Researcher: The target is a carboxypeptidase regulatory-like domain-containing protein from Edaphobacter: MNNQLSRVCLVLLACFSLFQTVSAETIRIRVLNVHNGRPVAHEKVSLYIRGEKGALDYITDIDGAFTVDLNPSTALLPSTEWWITCRTVNPTAPHLFSVDLIHNEGATDENTCGKAKSEVIRGTLTRVARKASLFENMAR

The starting minibinder is: GFTPEQLAKFAEDLELYKNNLPAVYEELGLDPNKMEADEVDAKIIKVYAKRAGMTDDQYRELLALAQ

A model of the two together, with the target as the first chain:
Amino acid sequence: MNNQLSRVCLVLLACFSLFQTVSAETIRIRVLNVHNGRPVAHEKVSLYIRGEKGALDYITDIDGAFTVDLNPSTALLPSTEWWITCRTVNPTAPHLFSVDLIHNEGATDENTCGKAKSEVIRGTLTRVARKASLFENMAR
Amino acid sequence: GFTPEQLAKFAEDLELYKNNLPAVYEELGLDPNKMEADEVDAKIIKVYAKRAGMTDDQYRELLALAQ
Repeated sequence: MNNQLSRVCLVLLACFSLFQTVSAETIRIRVLNVHNGRPVAHEKVSLYIRGEKGALDYITDIDGAFTVDLNPSTALLPSTEWWITCRTVNPTAPHLFSVDLIHNEGATDENTCGKAKSEVIRGTLTRVARKASLFENMAR
Repeated sequence: GFTPEQLAKFAEDLELYKNNLPAVYEELGLDPNKMEADEVDAKIIKVYAKRAGMTDDQYRELLALAQ
């Protein structure tokens, strides 16, 4: 008598179950000094996520890094208060980093202002930055 | 303490740093992308403290207060 209703309920439950399998991917984000390649340790990094209000704040460890679990569809921009990235080319559009790309291939800035190597490491977003001068901090 | 003339010069310097820091870099031949921040700071302070009639330490004190 209720086979059609039972079948519809089972199909809907199965569909909801499929839609409720959330994928989160663990990525590592690290910041290196552009001049010497040393980690930027114990500094606050704010992750700005496209489409979200505010930022997620993290503190880098002794290796200049932290880990975060995010949906693969996430696009993010790490920002620091006292360190400036060496992005010297066209500032007309901010470059967002894809969590999926970081997880599967890795990502890095090009080091356009220093000697430190910035290798692409699967699962890691590597940023290169320099400490801002006192005068640059006043100008912001 | 500081004289009114010293403070007026410092206020003028602050306006320059906030509005036209690249001009300071150009005048002093500094490249902040090729130098450590401490080196840039020291070189700017050495010139501008002297122009303001202050020691380097006095100028650093005012910079810290302006932060």

Modeller: Everything said here about structures and binding comes from computed predictions, not measurements.

Researcher: The first candidate combines K34->H in a binder loop with V40->I in helix 3. How does it fare?

Modeller: The pair is predicted to be neutral, so the starting design remains our reference. Old and new side chains alike only graze the target, position 34 at its H35 and position 40 at its S133.

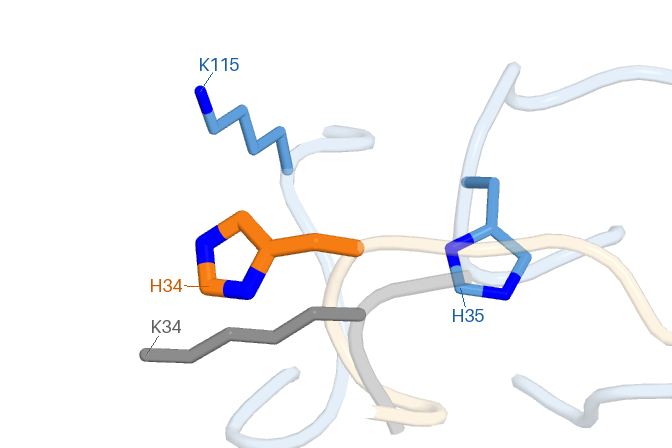
K34->H near target H35 and K115, with the old side chain gray, the new one orange and target residues blue. Throughout, dashed lines are the polar contacts of just the one model drawn; the text counts only contacts that most of the models share.

Researcher: What about L14->A in helix 1 with R60->Q in helix 4?

Modeller: This candidate is predicted to bind worse. Leucine rests against target M138, which alanine hardly reaches, and position 60 loses a faint touch on target L134. Several binder residues also slip off target F135, though Y48 gains contact there. Poorer hydrophobic packing is a plausible cause.

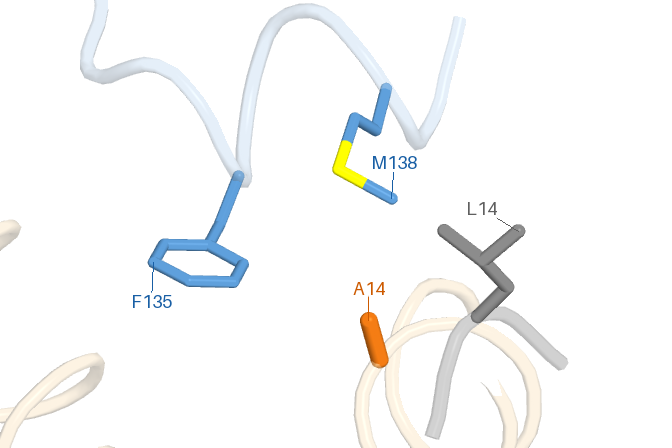
L14->A beside target F135 and M138.

Researcher: And D41->N, in helix 3?

Modeller: It is predicted to leave binding about the same. Asparagine drops the charge but, like aspartate, lies against target S133, L134 and F135 and hydrogen-bonds to the L134 backbone.

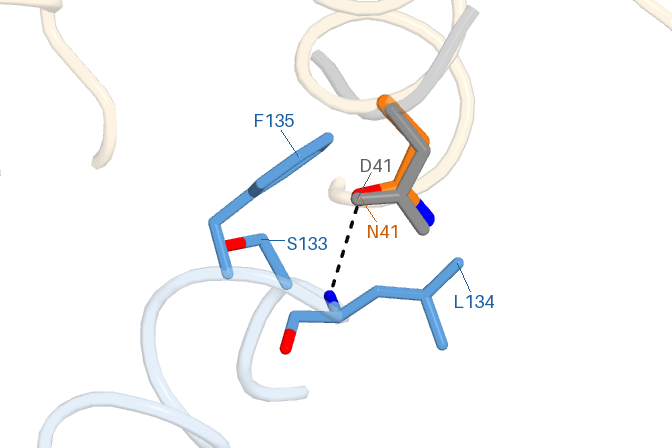
D41->N with target S133, L134 and F135.

Researcher: What does Y59->F do in helix 4?

Modeller: The swap is predicted to be neutral. Tyrosine has no lasting target contact, while phenylalanine meets target F135, yet this brings no evident benefit.

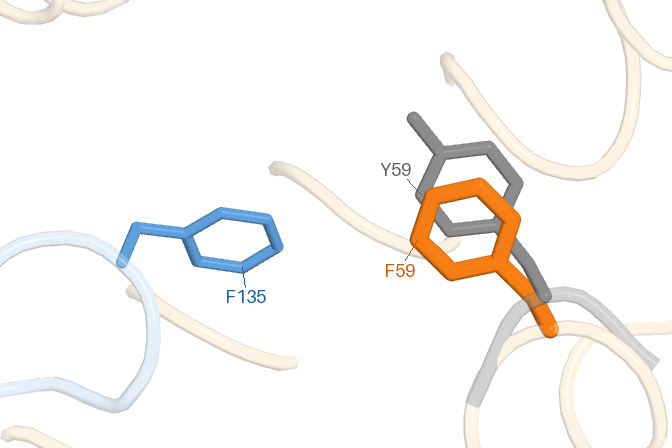
Y59->F near target F135.

Researcher: How about Y25->E, in helix 2?

Modeller: It is predicted to boost binding greatly and becomes the reference. Tyrosine only skims target S133 and E136, whereas glutamate forms a salt bridge with target R87. Binder P32 and N33 also settle against R87, with N33 hydrogen-bonding to its backbone. Engaging this arginine apparently outweighs placing a negative charge near E136.

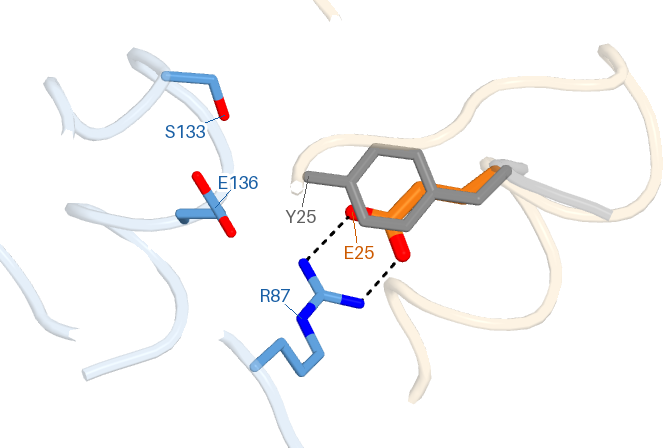
Y25->E among target R87, S133 and E136.

Researcher: What happens with N33->Y, in the loop after that helix?

Modeller: The candidate is predicted to bind far worse. Asparagine hydrogen-bonds to target R130 and the R87 backbone. Tyrosine lies against target C86, R87, C113 and R130 but makes neither bond, and the binder's E25 salt bridge disappears. Bulk seems a poor substitute for these polar links.

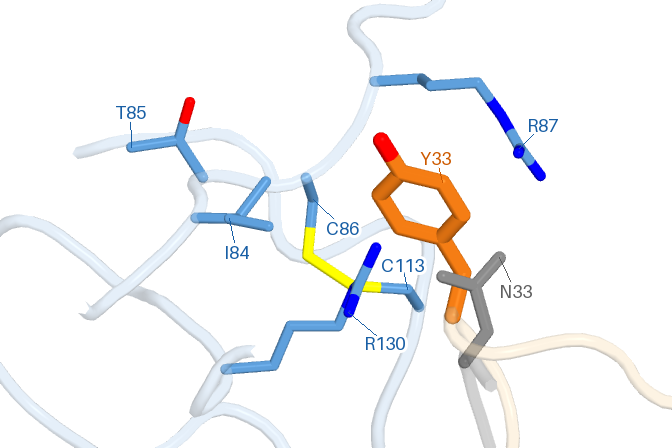
N33->Y with target C86, R87, C113 and R130.

Researcher: Suppose we pair P32->E in that loop with Q67->M at the binder's C-terminus?

Modeller: Together they are predicted to diminish binding. Glutamate keeps proline's backbone hydrogen bond to target R130 and adds a bond to target S133, but sits near the target's negative E136. Methionine leans on target W82 and L134, which glutamine only brushes. Repulsion or the loss of proline's rigidity may be responsible, though the swaps aren't separated.

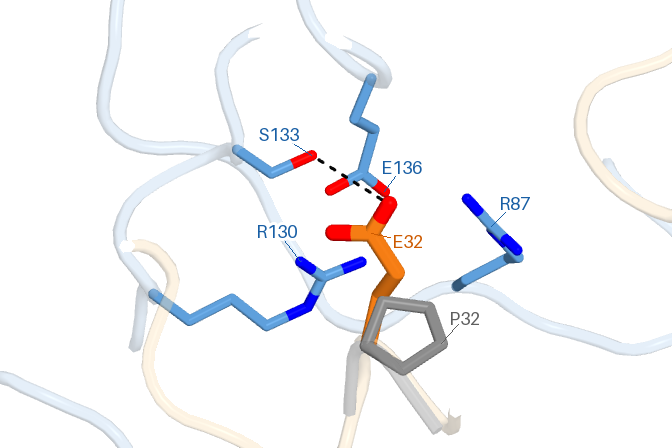
P32->E with target R87, R130, S133 and E136.

Researcher: And P22->E, in helix 2?

Modeller: Predicted binding is essentially unchanged. Both residues have only marginal contact with target R87, and this glutamate forms no salt bridge.

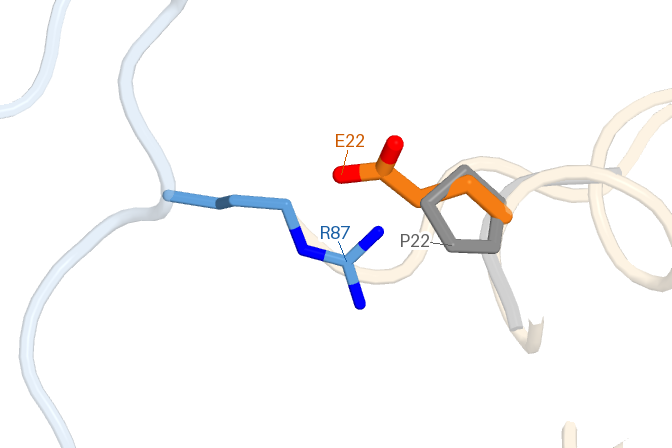
P22->E near target R87.

Researcher: What comes of L63->E, in helix 4?

Modeller: It is predicted to be strongly deleterious. Leucine nestles against target F135 and M138. The variant cannot be placed reliably, so its contacts are unknown, but burying a charge against those nonpolar side chains would probably be costly.

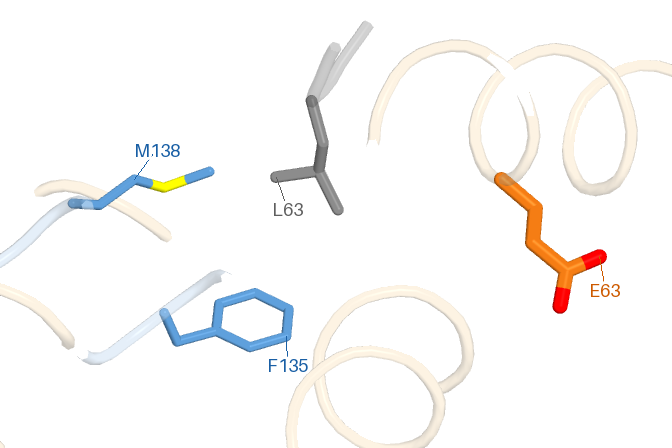
L63->E, overlaid on the reference pose, with target F135 and M138.

Researcher: What about L21->P with E25->Y, both in helix 2?

Modeller: That combination is predicted to bind worse. Leucine contacts target F135 and E136, while proline has no stable contact and may strain the helix. Restoring tyrosine removes the salt bridge to target R87, and binder P32 and N33 leave that arginine too. Either loss could matter.

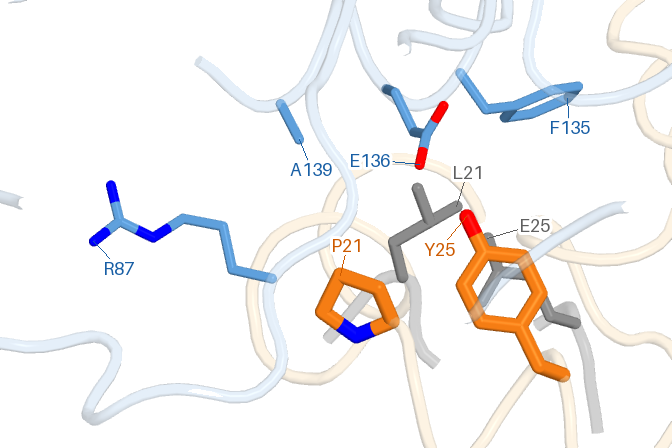
L21->P and E25->Y with target R87, F135, E136 and A139.

Researcher: And if D41->N and Q67->M come together?

Modeller: This candidate is predicted to bind better and becomes the reference. N41 preserves aspartate's contacts, including the bond to the target's L134 backbone. M67 fits against target W82, L134, N137 and M138, all of which glutamine merely skims. Since D41->N was neutral on the starting design, methionine's nonpolar packing is the likelier contributor, but Q67->M is never tested alone.

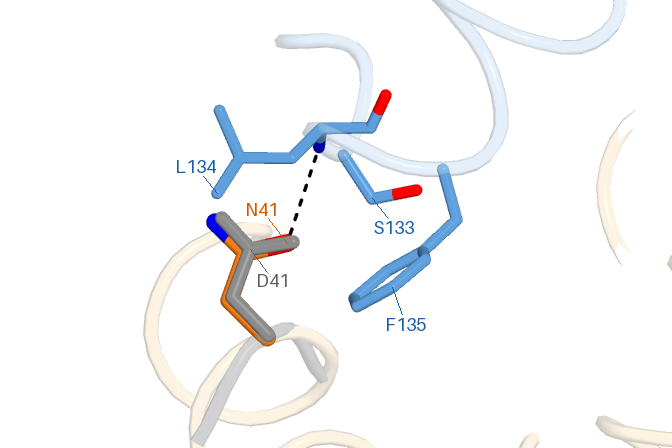
D41->N against target S133, L134 and F135.

Researcher: How does E36->Y in the loop fare with I44->R in helix 3?

Modeller: The pair is predicted to diminish binding sharply, and no trustworthy complex emerges. In the reference, E36 scarcely reaches target H35, while I44 presses against target F135. A charged arginine at that hydrophobic contact is my main suspect, though tyrosine may contribute.

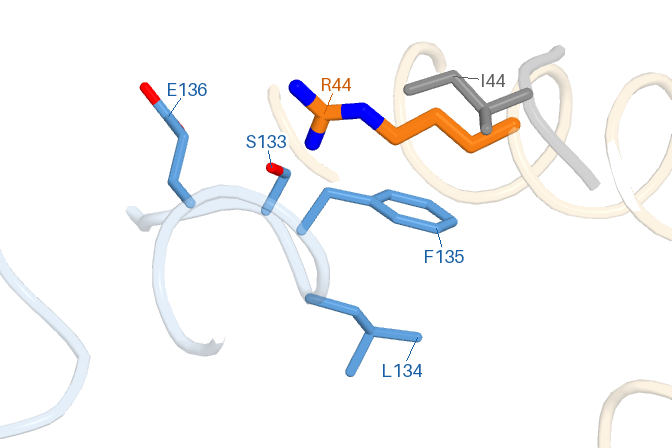
I44->R, overlaid on the reference pose, with target S133 through E136.

Researcher: Back in the loop, what does N33->R do?

Modeller: It is predicted to be highly deleterious. Arginine only brushes target H35, C113 and R130, losing asparagine's hydrogen bonds, and the binder's E25 salt bridge goes too. As with tyrosine, a larger side chain seems unable to reproduce the network, and a positive charge near target R87 and R130 may add to the cost.

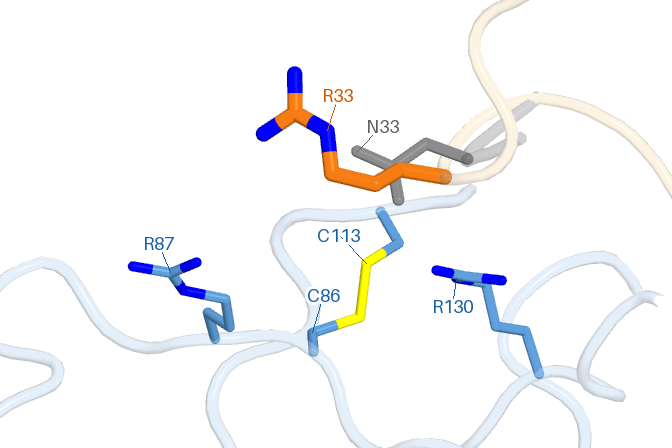
N33->R with target C86, R87, C113 and R130.

Researcher: What about E25->A together with P32->I?

Modeller: This candidate is predicted to bind much worse. Alanine cannot bridge to target R87, and isoleucine trades proline's backbone bond to target R130 for contact with target E136. Binder N33 also lets go of R87. The polar network appears to unravel, though I can't divide the blame.

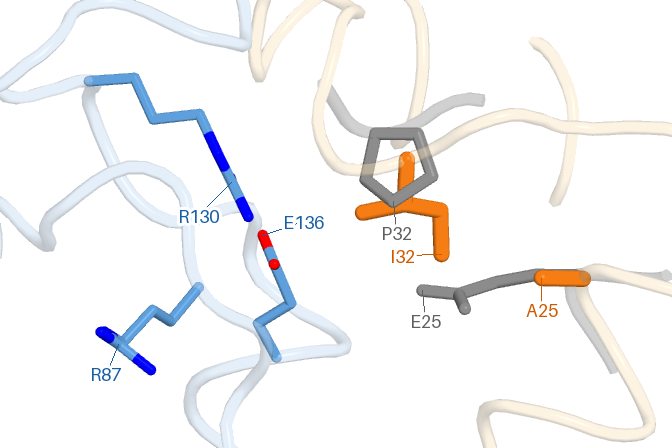
E25->A and P32->I with target R87, R130 and E136.

Researcher: And K18->R, in helix 1?

Modeller: Its predicted effect is neutral. Lysine lightly touches target M138 and A139. Arginine keeps the charge and lies more firmly against M138, without a clear gain.

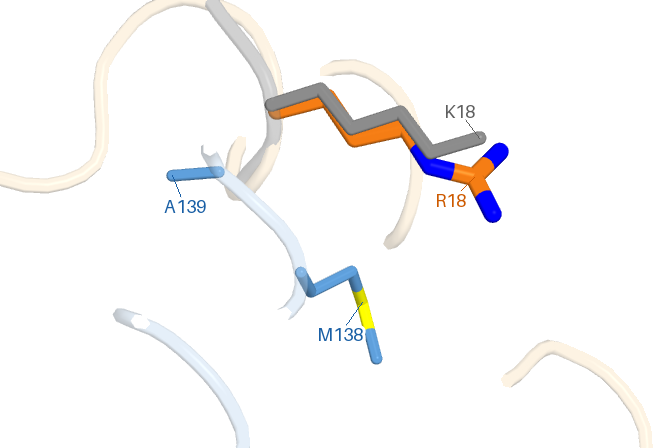
K18->R near target M138 and A139.

Researcher: What does E36->H do in the loop?

Modeller: It is predicted to make little difference. Glutamate's slight contact with target H35 vanishes with histidine, suggesting it contributes little.

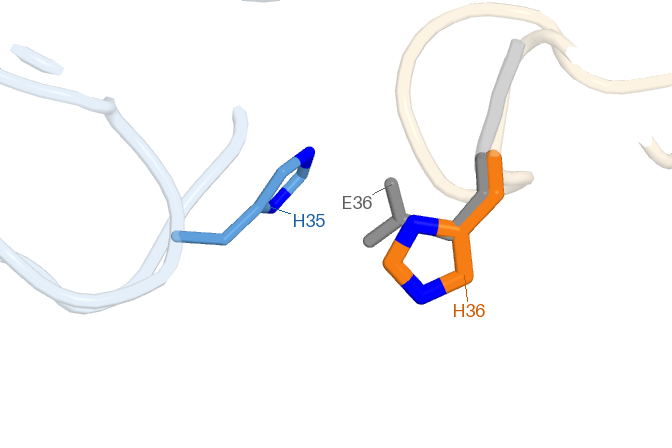
E36->H near target H35.

Researcher: Which design comes out best overall?

Modeller: The reference carrying Y25->E, D41->N and Q67->M, which has a confidently modelled interface and is predicted to bind far better than the start: GFTPEQLAKFAEDLELYKNNLPAVEEELGLDPNKMEADEVNAKIIKVYAKRAGMTDDQYRELLALAM

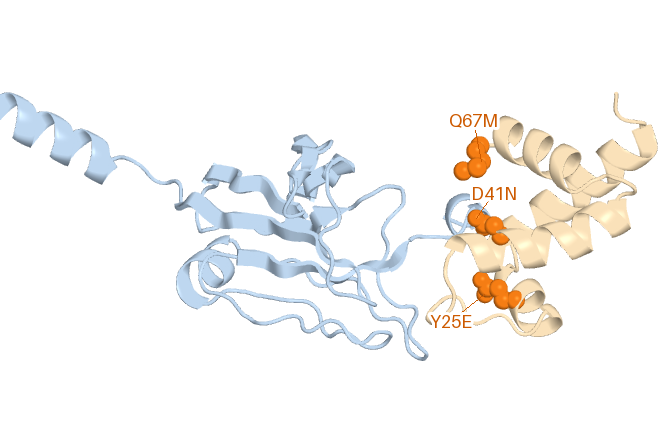
The final complex, with the target pale blue, the binder pale orange and side chains that differ from the start as orange spheres.

Researcher: So what does this target want from a binder?

Modeller: The predictions favor nonpolar cover for the target's short helix around F135 and M138, supplied by binder L14, Y17, L21, I44, I45 and L63. Methionine at 67 appears to extend that cover toward target W82 and L134, and either aspartate or asparagine at 41 can bond to the L134 backbone.

They also favor a polar network alongside: binder E25 pairing with target R87, a compact N33 bonding to target R130 and the R87 backbone, and P32 offering its backbone to R130. Binder positions 18, 22, 34, 36, 40 and 59 tolerate at least one alternative.

Avoid a negative charge at 63, large replacements at 33 and losing the glutamate at 25. On the weaker evidence of paired swaps, also avoid arginine at 44, alanine at 14, proline at 21 and replacing P32.